# A nanobody on the helix and loops of a phosphopantetheine binding protein

The surface this nanobody covers on a phosphopantetheine binding protein from Micrococcales combines a largely hydrophobic helix face, a short strand and aspartate-rich loops. All structures and binding effects here are computed estimates that only experiments could confirm.

Target: MNETAFKEALATFATEPAENLSMTDELDEIGIDSISVFELMIKLEDVVGEHATKIDDDMSTVQDLYDHVRKAAELHASA

Starting nanobody: EVQLVESGGGLVQPGGSLRLSCTASGMTESIHFWGWYRQAPGNQRELAATISYDGTTDYADSVKGRFTISRDKNTVYLQMNSLKPEDTAVYYCHLLLELGKYSFSAYWGQGTQVTVSS

Folding the sequences together gives this model.
Amino acid sequence: MNETAFKEALATFATEPAENLSMTDELDEIGIDSISVFELMIKLEDVVGEHATKIDDDMSTVQDLYDHVRKAAELHASA
Amino acid sequence: EVQLVESGGGLVQPGGSLRLSCTASGMTESIHFWGWYRQAPGNQRELAATISYDGTTDYADSVKGRFTISRDKNTVYLQMNSLKPEDTAVYYCHLLLELGKYSFSAYWGQGTQVTVSS
């Protein structure tokens, strides 16, 4: 999943449209909470699988969440 | 380990009503969210309704005014009224336990079939 597609999916839950999102944005500042992250992972279930429902709590930015999504997608593809 | 058991599904005519139940057993963290998701054949699983530990509810636009989520201790209910054929799906109960900021565990029921057919 590329950054553009990821931002479009994330924007569904954010306070800004995808074109205004930056990978360095803080998740809290764009309105993303734990429930939003969970709902995003369910929306992406076909790509990321069940592994996406367990996330480290050291995330703070859009980049951090994207890195987690890429890791989950890699694990799902290798299953 | 948390286990979720759903019940209450079935076959109903358009305009009818059903009430789904989901009972949790096992340990529950202090911050948690209940939800009902549904999946129609050929579609992705979609959120229908949520209720948080403090009683706050939220609904998908497609079910607002027709579905009501409620909770009594370790049991969550989904009252479904004015059912339509497009509500036909397998309904899954879920429990989300928040373990920390952006850290959570999700549990799912086995699913219960709801069929709305004339």

Numbering runs sequentially along each chain, without an antibody scheme. The target's helix presents Ile35, Val37, Phe38 and Ile42, mainly to the nanobody's CDR3 loop and framework. Each design adds mutations to the incumbent, the best nanobody so far.

## CDR3 and the helix face

Problem: What does E98R+Y102D do to the starting nanobody?

Solution: It is expected to hurt, and no reliable pose emerges. The incumbent's Glu98 hydrogen-bonds to target Ser34, while its Tyr102 lies against target Leu27, Ile32, Asp33, Val37 and Met59. Aspartate probably suits that partly greasy, partly acidic site poorly.

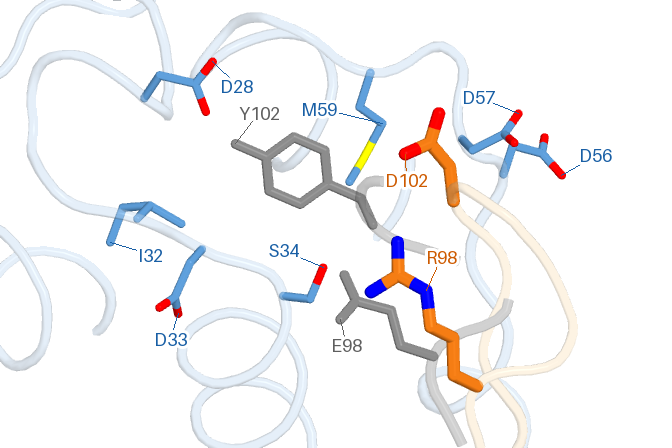
E98R+Y102D overlaid on the incumbent's pose near target Ile32, Ser34 and Met59, with old side chains gray, new ones orange and target residues blue. Dashes in these pictures mark polar contacts in a single prediction; the text follows the consensus of the predictions, so the two can differ.

Problem: How does S103F+F104L fare?

Solution: The pair is expected to hurt, leaving the pose uncertain. Ser103 only grazes the target, whereas Phe104 rests on target Val37, Phe38, Thr53 and Ile55. Crowding at 103 or lost ring contact at 104 could be responsible.

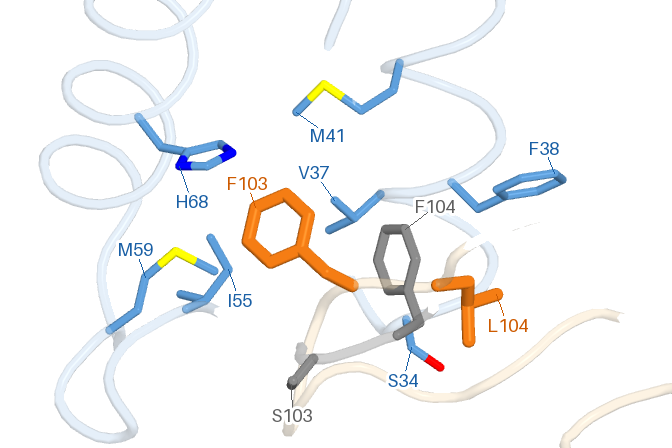
S103F+F104L near target Val37, Phe38 and Ile55.

Problem: What about two arginines, F33R+L96R?

Solution: Weaker binding is predicted, again without a dependable pose. Both original side chains touch target Ile35, and Leu96 also meets target Phe38. Burying charge there may be costly, though the pair cannot show which arginine matters.

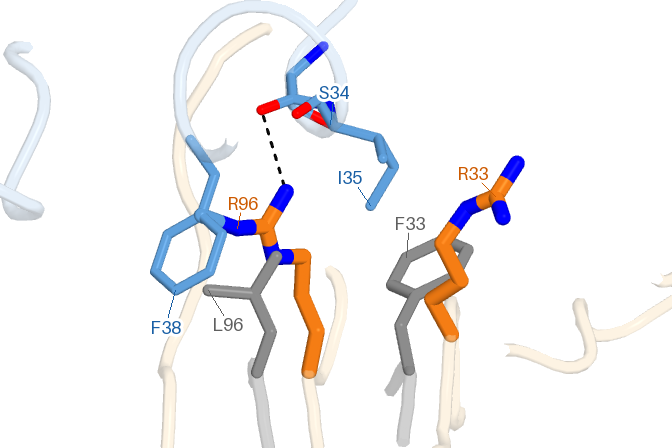
F33R+L96R beside target Ser34, Ile35 and Phe38.

Problem: What happens with L96F+S103G?

Solution: This is expected to help, and it becomes the incumbent. Phe96 keeps leucine's contacts and adds target Ser34, while Gly103's backbone hydrogen-bonds to target Asp57. Nearby, Lys101 gains backbone bonds to target Ser34 and Asp57, Leu99 reaches target Lys54, and Tyr102 gives up bonds to target Ile32 and Ser34. The loop seems to resettle, with neither mutation separately creditable.

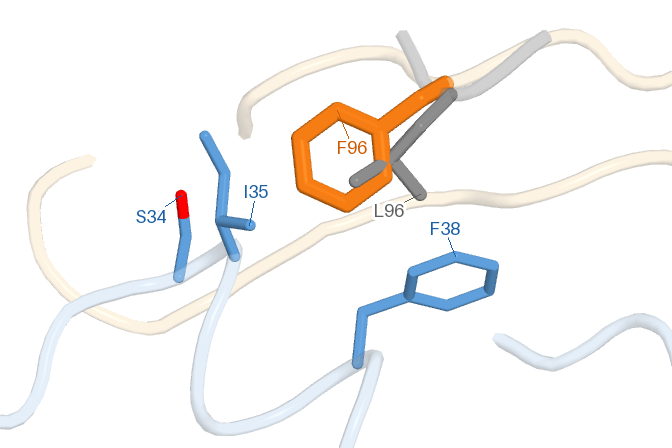
L96F beside target Ser34, Ile35 and Phe38.

## CDR3 along the strand

Problem: How does S105H+A106I compare?

Solution: The prediction is that it hurts. His105 leans on target Lys54, which Ser105 hardly touches, as Leu99 loses that contact. Ile106 keeps alanine's contacts and adds packing against target Thr53. These changes offer no clear reason for the decline.

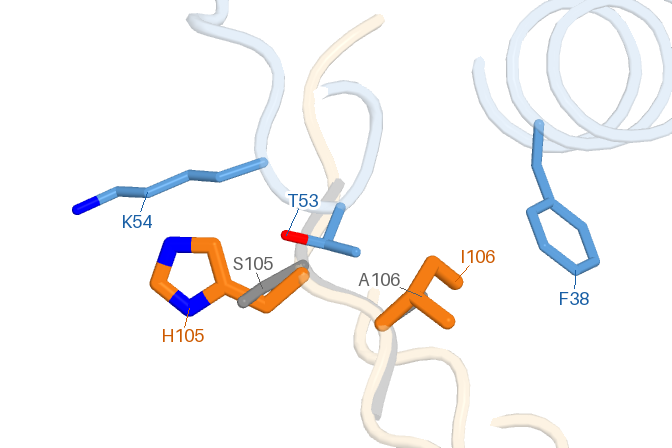
S105H+A106I near target Phe38, Thr53 and Lys54.

Problem: What follows from G100R+F104M?

Solution: Expect it to hurt badly; the complex cannot be placed with confidence. The incumbent's Gly100 skims target Ser34 and Asp57, and its Phe104 covers target Val37, Phe38 and Ile55. Arginine may strain the loop, or flexible methionine may replace the ring poorly.

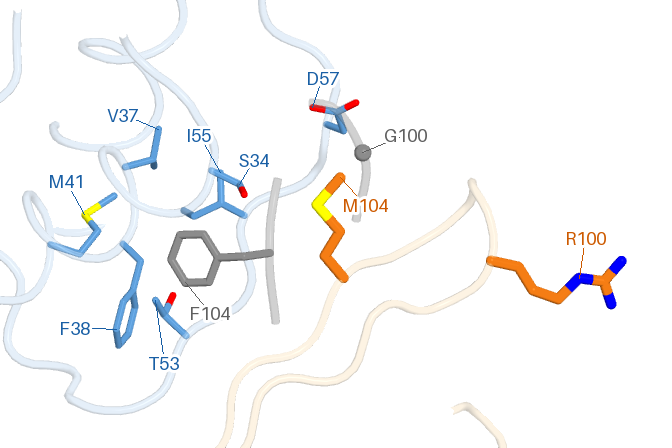
G100R+F104M overlaid on the incumbent's pose near target Phe38, Ile55 and Asp57.

Problem: What does G103D do alone?

Solution: It is expected to hurt greatly, with no trustworthy pose. Gly103 bonds through its backbone to target Asp57. Aspartate plausibly both restricts that backbone and brings negative charge to an acidic loop.

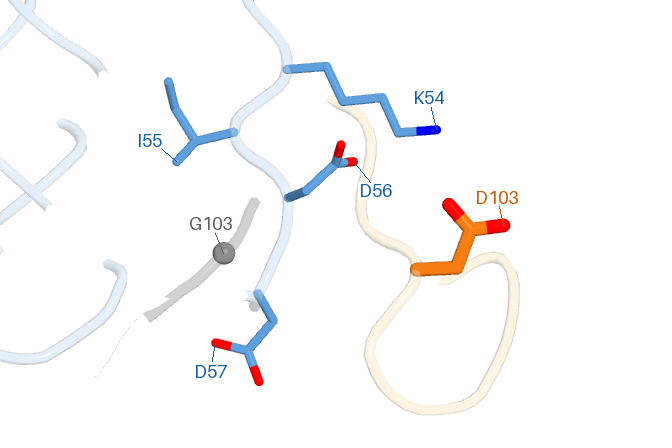
G103D overlaid on the incumbent's pose near target Asp56 and Asp57.

## The aromatic contacts

Problem: What is one hydroxyl worth in F96Y?

Solution: Adding it is expected to hurt. Tyr96 retains phenylalanine's packing and adds hydrogen bonds to target Ser34 and the backbone of target Ile35. Perhaps those bonds fail to repay the cost of stripping water from the hydroxyl.

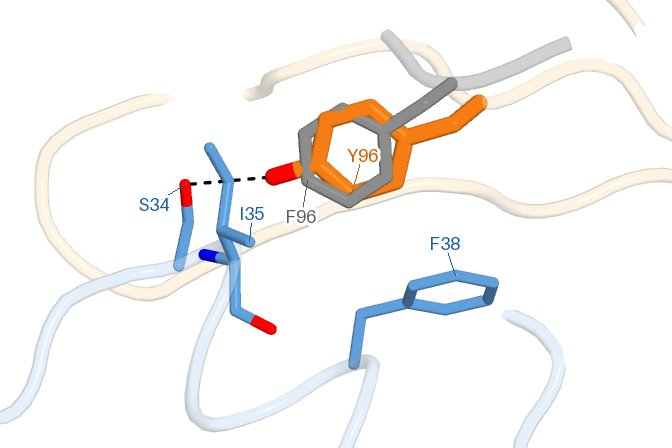
F96Y beside target Ser34, Ile35 and Phe38.

Problem: Where does F33Y+F104L land?

Solution: Predicted binding falls. Tyr33 still touches target Ile35, and Leu104 keeps phenylalanine's partners, although framework Tyr37 loses target Ile42. Leucine may fill the space less completely, but the contacts do not settle it.

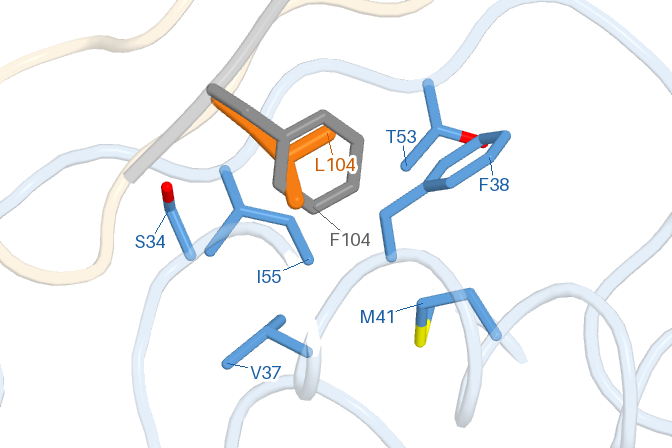
F104L near target Val37, Phe38 and Ile55.

## CDR3 and the acidic loops

Problem: What comes of K101H+G103R?

Solution: Together they are expected to hurt. His101 shifts to target Asp58 and Met59, abandoning lysine's salt bridge with target Asp28. Arg103 forms its own bridge with target Asp58, but the backbone bonds from positions 101 to 103 to target Asp57 disappear. The new bridge apparently cannot compensate.

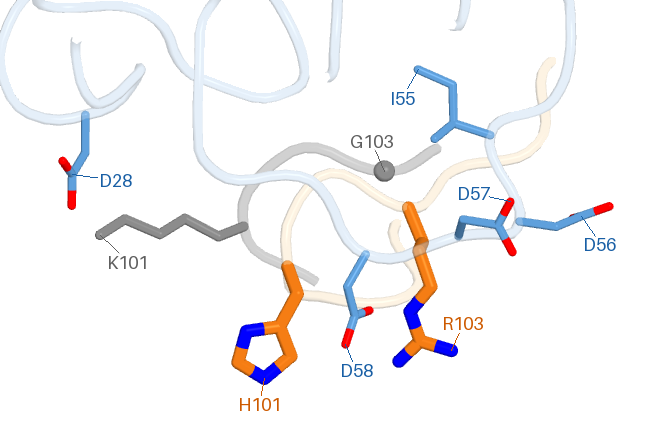
K101H+G103R near target Asp28, Asp57 and Asp58.

Problem: How does S105D perform?

Solution: No real change is expected, so Ser105 stays. Asp105 packs against target Lys54, while Leu99 loses that residue and Tyr37 loses target Ile42. Those two contacts may therefore matter little.

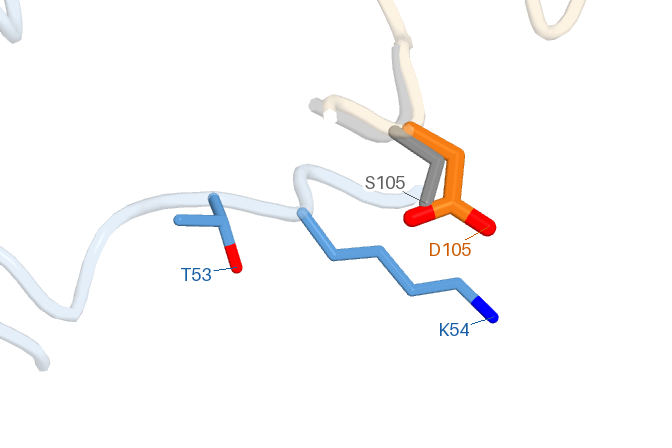
S105D beside target Thr53 and Lys54.

Problem: What is the effect of F96Y+Y102D?

Solution: It is expected to hurt severely, and the pose becomes unreliable. F96Y alone does less damage, which points to removing Tyr102 from its seat among target Leu27, Ile32, Asp33 and Met59.

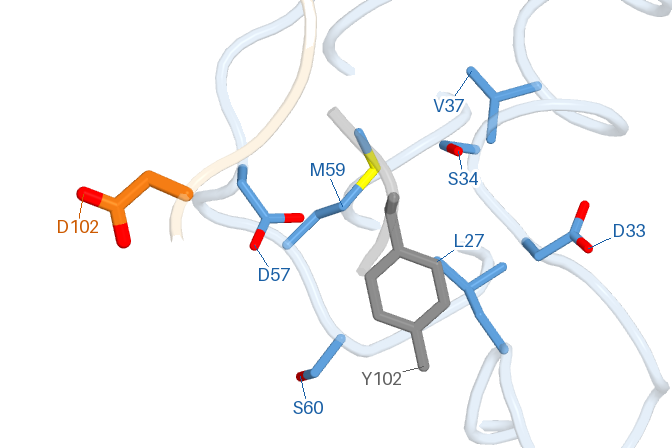
Y102D overlaid on the incumbent's pose near target Leu27, Asp33 and Met59.

Problem: And the small residues of G100A+Y102S?

Solution: A large loss is predicted, with no convincing pose. Serine removes the Tyr102 ring without adding charge, suggesting that the packing itself matters. Alanine could also disturb the loop at Gly100.

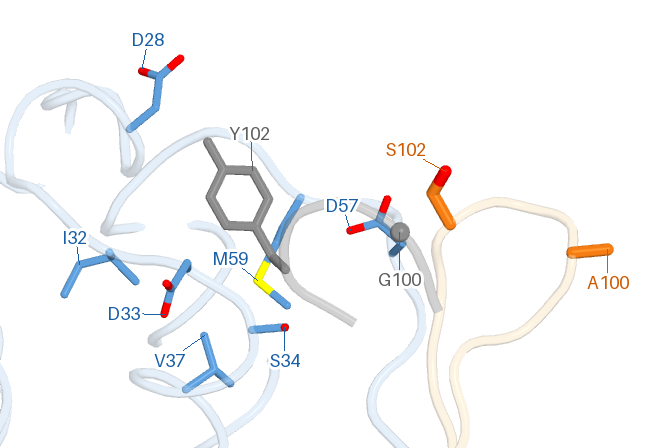
G100A+Y102S overlaid on the incumbent's pose near target Ile32, Asp33 and Met59.

Problem: How does the nanobody respond to G103R+A106R?

Solution: These arginines are expected to hurt a great deal, leaving placement unresolved. The incumbent's Ala106 sits against target Phe38 and pairs backbones with target Thr53. A long, charged chain probably fits badly there, and Gly103 is sacrificed too.

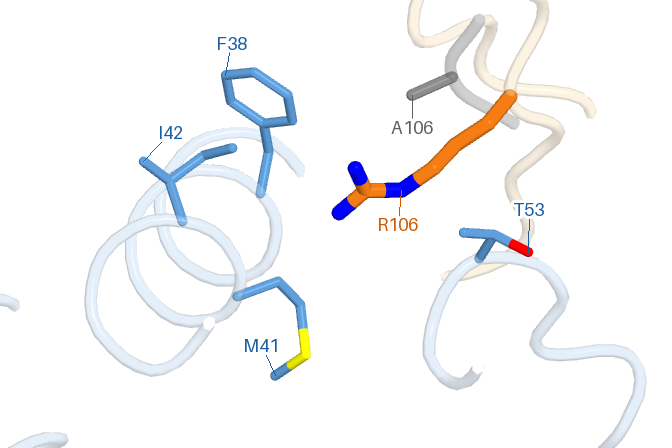
A106R near target Phe38, Ile42 and Thr53.

## CDR1 and its CDR3 neighbors

Problem: What does F33Y+K101I change?

Solution: The combination is expected to hurt. Tyr33 keeps target Ile35, and Ile101 preserves lysine's backbone bonds but cannot form its salt bridge with target Asp28. Glu98 also loses its bond to target Ser34. The missing bridge is a plausible cause, though not isolated.

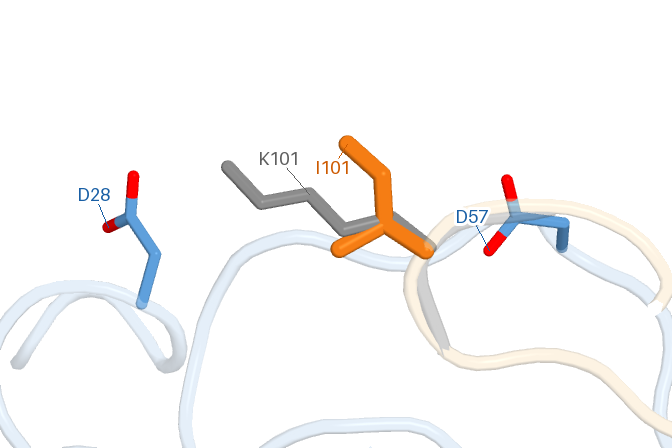
K101I near target Asp28 and Asp57.

Problem: What happens with W34M+E98Q?

Solution: The pair is expected to help and is carried forward. Neither Trp34 nor Met34 steadily touches the target. Gln98 merely brushes target Ser34, losing glutamate's hydrogen bond, while Ala106 gains packing on target Thr53. Removing negative charge near an acidic target might contribute, but the contacts explain little.

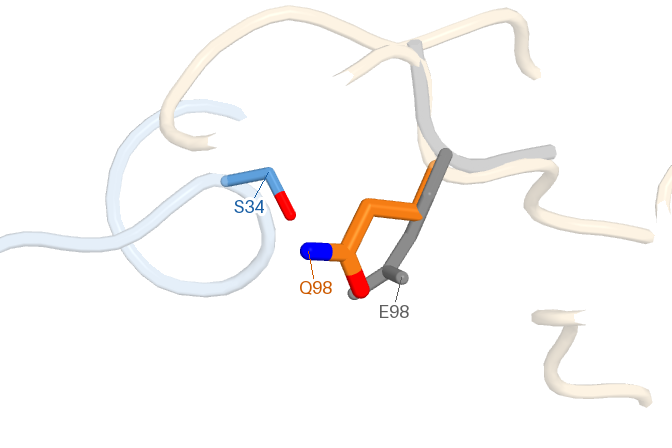
E98Q beside target Ser34.

Problem: How does F33R behave by itself?

Solution: It is expected to help, giving a new incumbent. Arg33 keeps phenylalanine's contact with target Ile35 and adds a salt bridge to target Glu39, which Tyr37 now also touches. Arginine's hydrocarbon stem and charged tip seem to suit these neighbors. The earlier F33R+L96R loss may thus reflect Arg96, though the background differs.

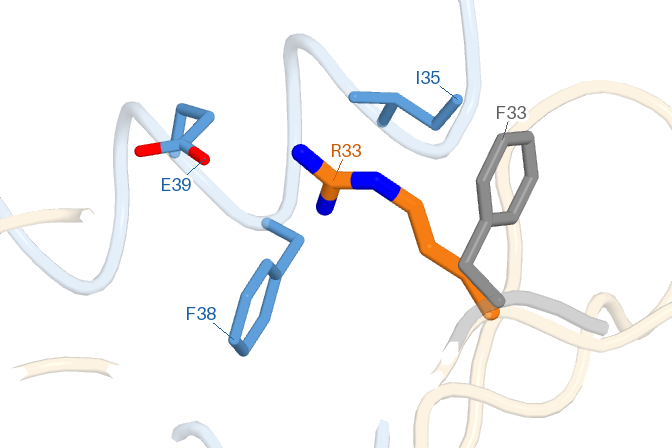
F33R beside target Ile35, Phe38 and Glu39.

Problem: What does S30G bring?

Solution: Predicted binding stays about level, and Ser30 is retained. Neither serine nor glycine has a lasting target contact. A salt bridge appears between framework Arg45 and target Glu45 without evident benefit.

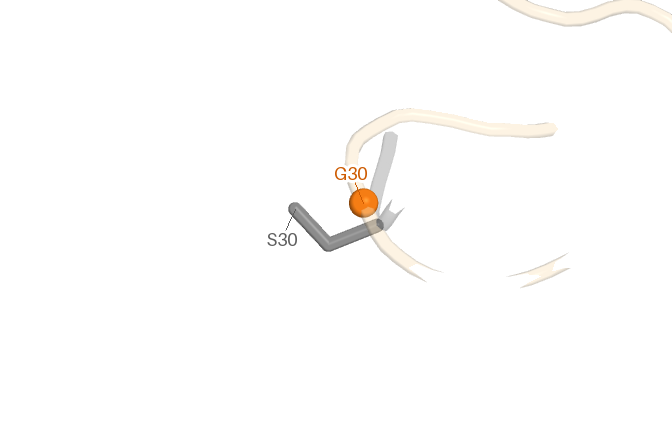
S30G, with no target residue close enough to draw.

Problem: How does R33Y+F96L compare with the incumbent?

Solution: It is expected to hurt. Tyr33 holds target Ile35 but forfeits the Glu39 bridge, and Leu96 no longer reaches target Ser34. Tyr37 also loses target Glu39, while Phe104 picks up target Met41. Either mutation could account for the drop.

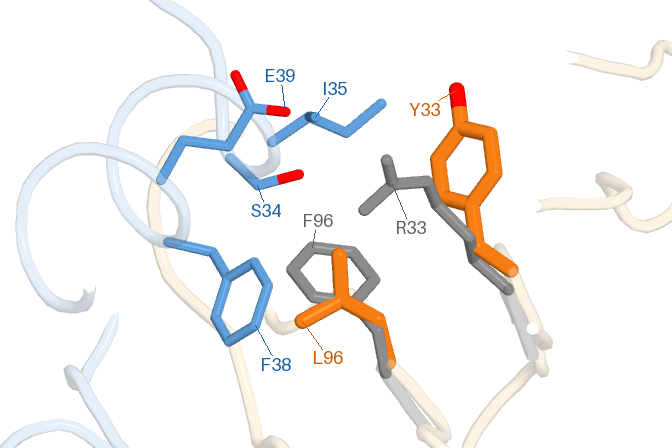
R33Y+F96L near target Ser34, Ile35 and Glu39.

## The whole interface

The best design carries F33R+W34M+L96F+E98Q+S103G. It is predicted to bind far better than the starting nanobody, with moderate confidence in the modelled interface.

Final nanobody: EVQLVESGGGLVQPGGSLRLSCTASGMTESIHRMGWYRQAPGNQRELAATISYDGTTDYADSVKGRFTISRDKNTVYLQMNSLKPEDTAVYYCHLFLQLGKYGFSAYWGQGTQVTVSS

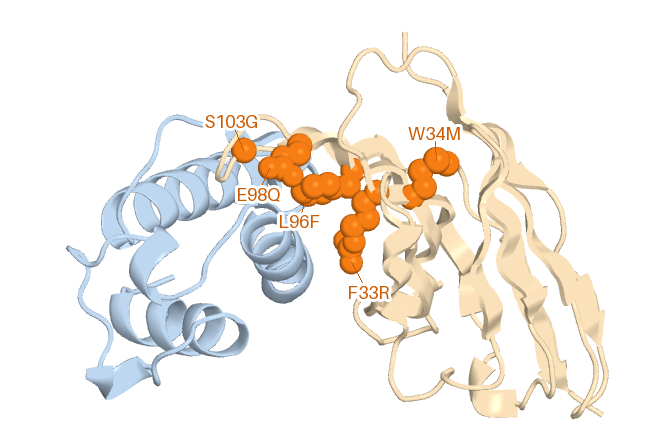
The final complex, with the target pale blue, the nanobody pale orange and side chains that differ from the start as orange spheres.

## What this target wants

The predictions favor hydrophobic cover for the helix. The nanobody's Phe96, Phe104 and small Ala106 surround target Phe38, alongside His94 and framework Tyr37 and Trp108. Its Tyr102 supplies a ring against target Leu27, Ile32 and Met59.

They also favor well-placed positive charge, with Arg33 facing target Glu39 and Lys101 facing target Asp28. The nanobody's Gly103 appears to let CDR3 present its backbone to target Asp57, while the backbones of positions 104 and 106 pair with the target's strand and adjoining loop.

The predictions argue against aspartate at nanobody position 103 and a hydroxyl at 96. On evidence from paired mutations, they also discourage shrinking Tyr102, replacing Phe104 or Gly100, and putting arginine at 96 or 106. Extra contacts alone do not guarantee better predicted binding.